Biochemist: Which surface does the binder cover? The target is a GNAT family protein from Cryptosporangium, possibly just one domain of it, and the design is a 65-residue minibinder.

Target sequence: MFAKPLGDGAELRPLEPWHSEELLANVDRGRESIGRWIRLADAVTDSASAHAFLRDYAEKAAADTGRIFGIWLHDELVGGVLFRIMDIPRGYAEAGCWLQPSATGRGLVTRATRAIIDWAITERGIHRVEWQVSTGNDASIAVAKRLGMQRDGVLREHYLFHGRRDDIEIWSVLAHEWR

Starting binder sequence: MKTLREQMEEEYLEIIKLMPKDKELFKKRALEFRKKFGKMKLSPSDQKYFEEVSAFQRSFIKRNQ

Structural biologist: The site combines a stretch near the target's N-terminus, including Phe2, Arg13, Glu16, Pro17 and Trp18, with a helical face bearing His51, Arg55, Ala58, Glu59, Ala61 and Ala62. Every structure and binding effect we discuss is a computational prediction, not a measurement.

Biochemist: Each step is compared with the parent, the best design so far. What does I16V do in the binder's first helix?

Structural biologist: It ranks lower, so Ile16 stays. Valine keeps the branched shape but is a carbon shorter. Neither design can be placed reliably on the target, so contacts cannot explain the drop.

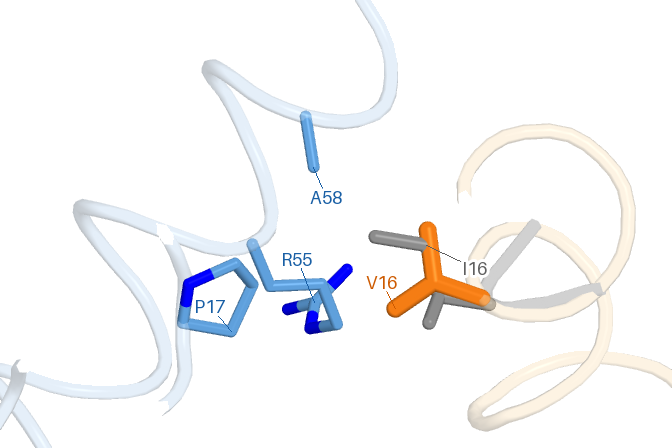
I16V near target Pro17, Arg55 and Ala58, with the old binder overlaid on the new pose, the old side chain gray, the new one orange and target residues blue. Throughout, dashed lines are the polar contacts of just the one model drawn; the text counts only contacts that most of the models share.

Biochemist: What about S59E, in the third helix?

Structural biologist: The ranking is essentially unchanged, and serine stays. The longer, negatively charged glutamate grazes target His51, but that brings no evident advantage over the starting design.

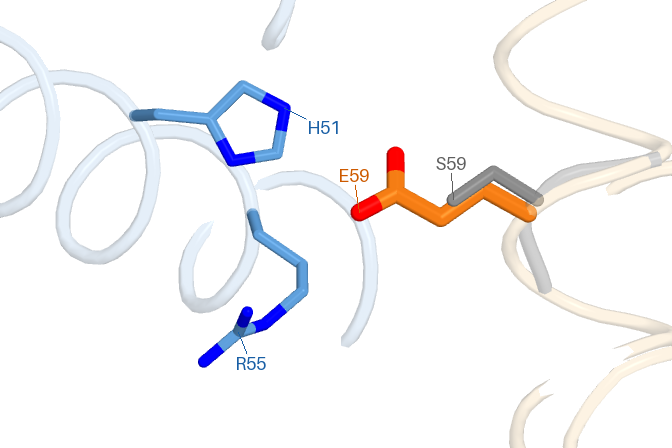
S59E beside target His51 and Arg55.

Biochemist: And F60R, next door?

Structural biologist: By the model, that variant is less likely to bind. It trades an aromatic ring for a flexible, charged chain, but with no dependable pose before or after, I cannot point to a lost interaction.

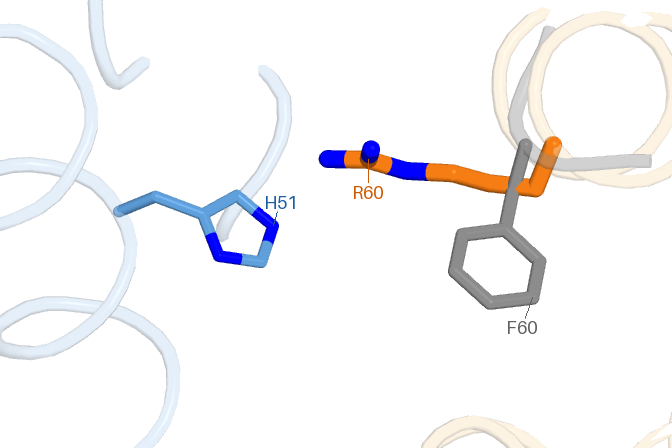
F60R near target His51, with the old binder superimposed on the new pose.

Biochemist: How does M19R fare in the first helix?

Structural biologist: It ranks about level with the parent, which keeps Met19. Both side chains are long and flexible, though arginine adds a charge. The binder's placement remains uncertain with either.

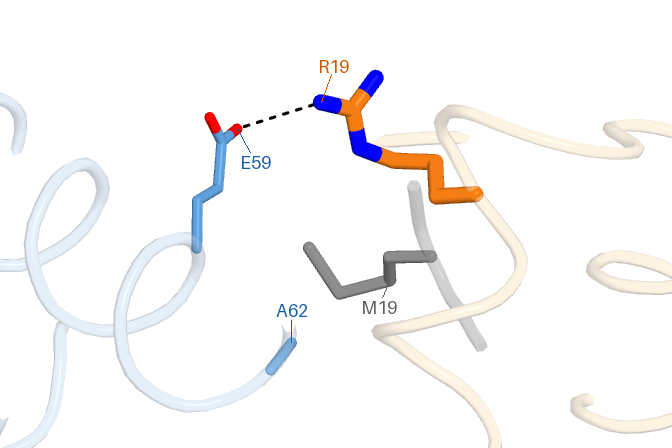
M19R with target Glu59 and Ala62.

Biochemist: What happens with E52G, in the third helix?

Structural biologist: This design ranks higher and becomes the parent. The binder now has a credible pose, with Gly52 just brushing target Trp18. Glycine usually costs a helix some stability, so my inference is that removing glutamate's bulk or charge lets the tryptophan approach more comfortably.

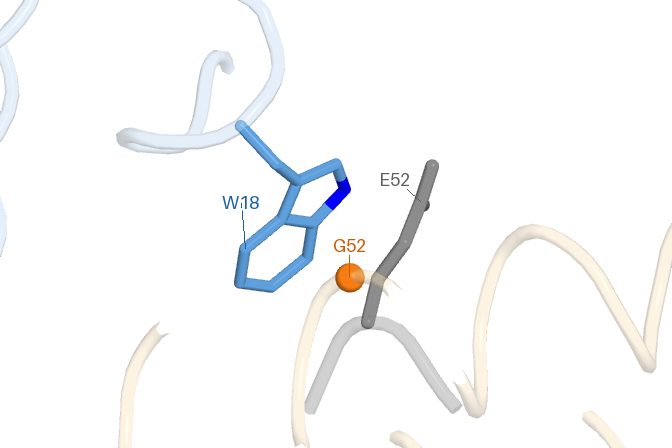
E52G next to target Trp18.

Biochemist: With Gly52 in place, what does R5I do?

Structural biologist: It makes binding less likely, by the model, and is dropped. In the parent, Arg5 of the first helix lies near target Arg13, so removing a positive charge might be expected to ease repulsion. Yet the pose becomes uncertain with isoleucine, which that contact does not explain.

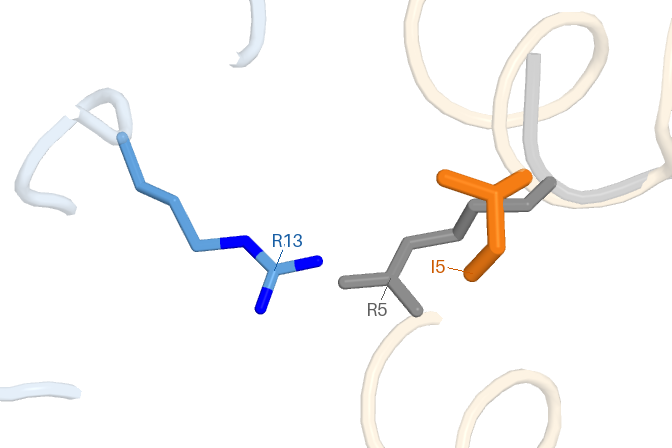
R5I near target Arg13, with the variant overlaid on the parent's pose.

Biochemist: And K17A, further along that helix?

Structural biologist: It ranks lower. Binder Lys17 rests against target Ala62, and with alanine the binder no longer has a trustworthy placement. Lysine carries a long hydrocarbon stem beneath its charge, and a lone methyl group probably cannot match that reach.

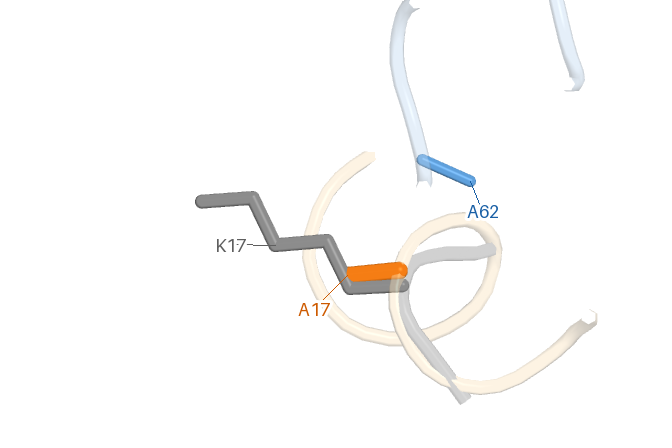
K17A beside target Ala62, with the variant set onto the parent's pose.

Biochemist: What comes of E9Q, also in the first helix?

Structural biologist: The design is far more likely to bind, by the model, and Gln9 joins Gly52 in the parent. Glutamate and glutamine both lie against target Phe2, but the pose shifts. Binder Leu13 now meets target Ala61 and Ala62, while binder Arg5 leaves the like-charged target Arg13 and settles against Phe2. Binder Glu10 loses its contact with that ring. A neutral amide may be easier to hold beside a nonpolar ring than a carboxylate is, though the benefit could come largely from the wider rearrangement.

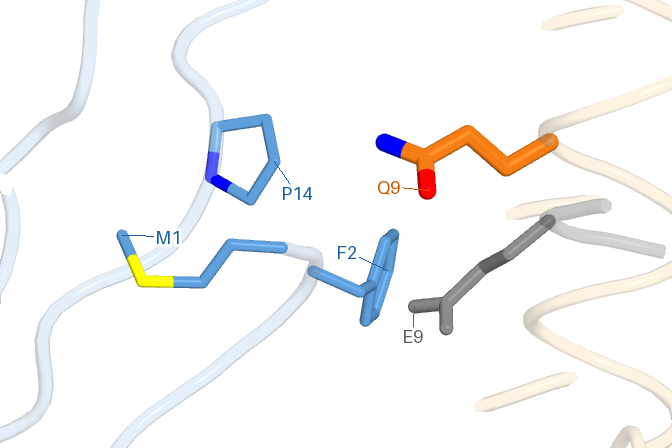
E9Q with target Met1, Phe2 and Pro14.

Biochemist: How does K17N compare with this parent?

Structural biologist: It ranks far lower. Lys17 still leans on target Ala62 in the parent, whereas the variant cannot be positioned with any certainty. Asparagine is short, polar and a poor helix former, so it may lose reach, as alanine seems to, while also unsettling the helix.

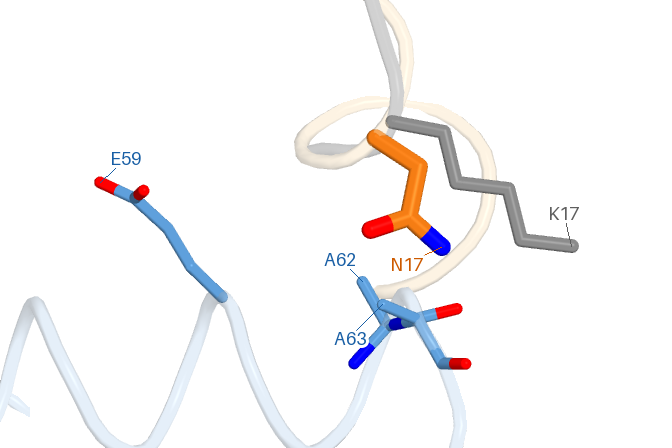
K17N near target Glu59, Ala62 and Ala63, with the variant superimposed on the parent's pose.

Biochemist: What about I16W?

Structural biologist: Binding is far less likely, by the model. Binder Ile16 nestles against Ala58, Glu59 and Ala62 on the target helix, and with tryptophan no reliable pose emerges. Alanines let helices approach closely, so the large ring probably lacks room. Since valine also ranks lower in the starting design, this position may need a close match in size.

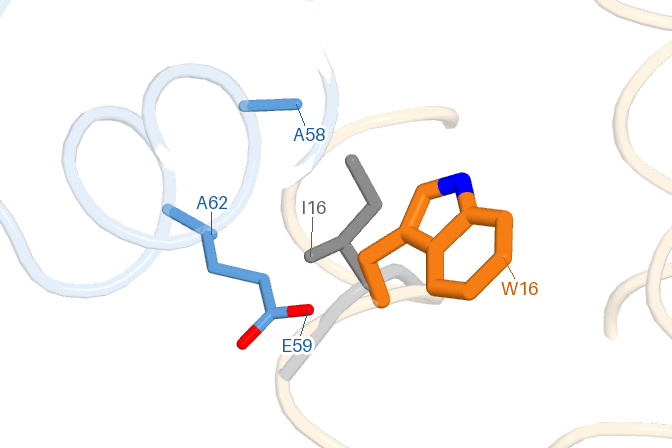
I16W against target Ala58, Glu59 and Ala62, with the variant overlaid on the parent's pose.

Biochemist: What does F56D do in the third helix?

Structural biologist: That change ranks lower, and Phe56 stays. The phenylalanine sits among target Pro17, Trp18, His51 and Arg55, all of which offer surfaces suited to an aromatic ring. Aspartate still touches Trp18 and forms a hydrogen bond to His51, but gives up Pro17 and Arg55. Elsewhere, binder Tyr12 loses its hydrogen bond and packing with target Glu16, and binder Tyr49 parts from target Phe2. The new polar bond apparently cannot repay those losses.

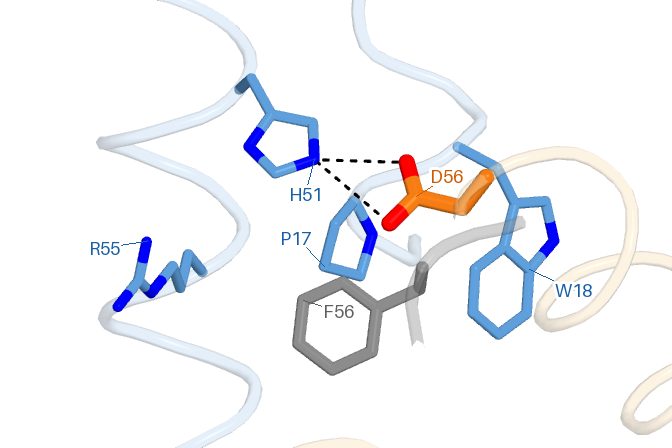
F56D among target Pro17, Trp18, His51 and Arg55.

Biochemist: And R5I, on the parent carrying E9Q/E52G?

Structural biologist: Here it ranks higher, and Ile5 is carried forward. Arginine and isoleucine both contact target Phe2, but a compact hydrocarbon plausibly suits that ring better. The opposite outcome before E9Q may reflect the earlier pose, where position 5 lies near target Arg13 instead. A change rejected in one setting can be worth revisiting once the binder shifts.

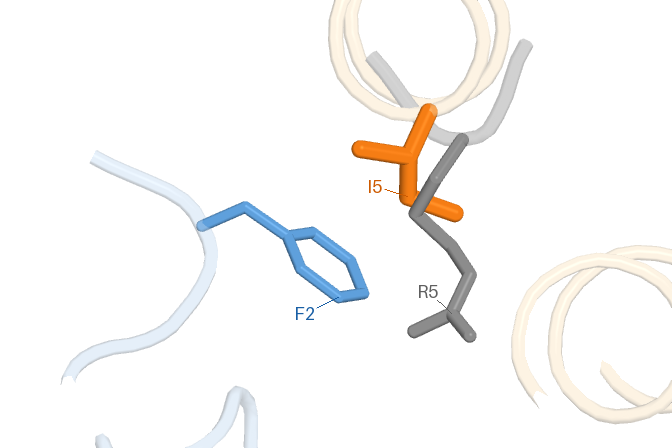
R5I beside target Phe2.

Biochemist: How does the step with F56T turn out?

Structural biologist: By the model, the variant is far less likely to bind. Threonine holds on to target Pro17 but loses Trp18, His51 and Arg55. The first helix loosens too: binder Ile16, Lys17 and Met19 lose touch with target Ala58, Ala62 and Glu59, respectively. A new contact between binder Phe60 and target Glu59 does not compensate. Both replacements for Phe56 suggest that a small polar side chain cannot span this patch.

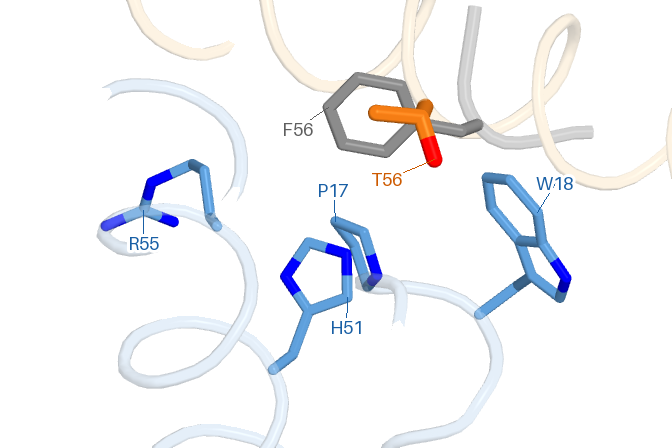
F56T with target Pro17, Trp18, His51 and Arg55.

Biochemist: What is the effect of I5Y?

Structural biologist: It ranks lower, so the parent keeps Ile5. Tyrosine also meets target Phe2, but binder Gln9 and Tyr49 both lose contact with it. The larger side chain may crowd out its neighbours, preserving its own contact at their expense.

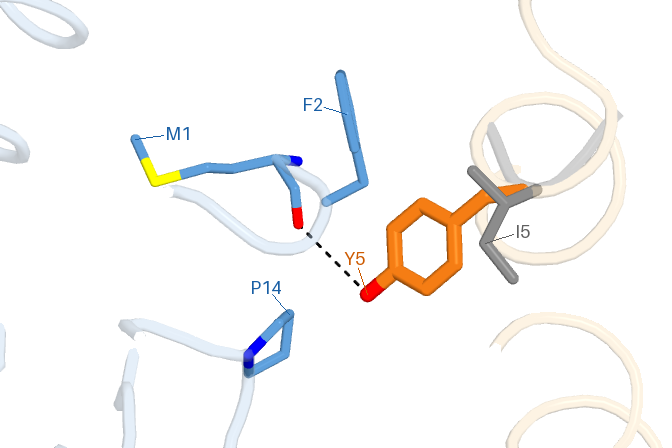
I5Y near target Met1, Phe2 and Pro14.

Biochemist: And K17L?

Structural biologist: It is about as likely to bind as the parent, by the model, so Lys17 remains. Leucine keeps the contact with target Ala62, and binder Tyr49 gains a hydrogen bond and packing with target Glu16, without evident benefit. Taken with alanine and asparagine, this suggests that hydrocarbon reach matters more than positive charge at position 17.

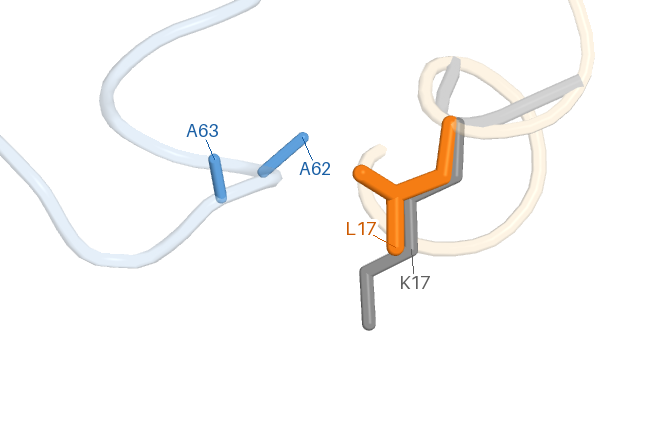
K17L beside target Ala62 and Ala63.

Biochemist: Which design is best overall?

Structural biologist: The one carrying R5I/E9Q/E52G. It ranks far higher than the starting design, and its interface is predicted with confidence.

Final binder sequence: MKTLIEQMQEEYLEIIKLMPKDKELFKKRALEFRKKFGKMKLSPSDQKYFEGVSAFQRSFIKRNQ

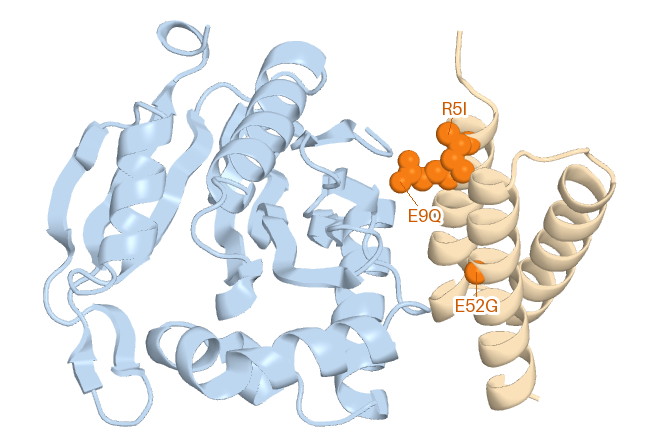
The whole final complex, with the target pale blue, the binder pale orange and the R5I/E9Q/E52G positions as orange spheres.

Biochemist: So what does this target want from a binder?

Structural biologist: The predictions favor closely fitted, largely nonpolar side chains on the binder's first and third helices. Around target Phe2, they prefer neutral glutamine to glutamate at binder position 9 and, with that in place, isoleucine to arginine or tyrosine at position 5. Against the alanines of the target helix, they favor isoleucine at 16 and a side chain with hydrocarbon reach, lysine or leucine, at 17. On the third helix, they favor an aromatic ring at 56 spanning target Pro17, Trp18, His51 and Arg55, and glycine over glutamate at 52.

Other binder residues complete the modelled interface. Tyr12 hydrogen-bonds to target Glu16 and joins binder Tyr49 and Val53 around target Trp18, while binder Leu13, Met19 and Phe60 lie along the target helix, though these steps say little about their ideal side chains. Binder Arg63 remains near target Arg55, a possible repulsion that is untested. The predictions argue against small polar residues at 56, short ones at 17, and bulky aromatic rings at 5 or 16.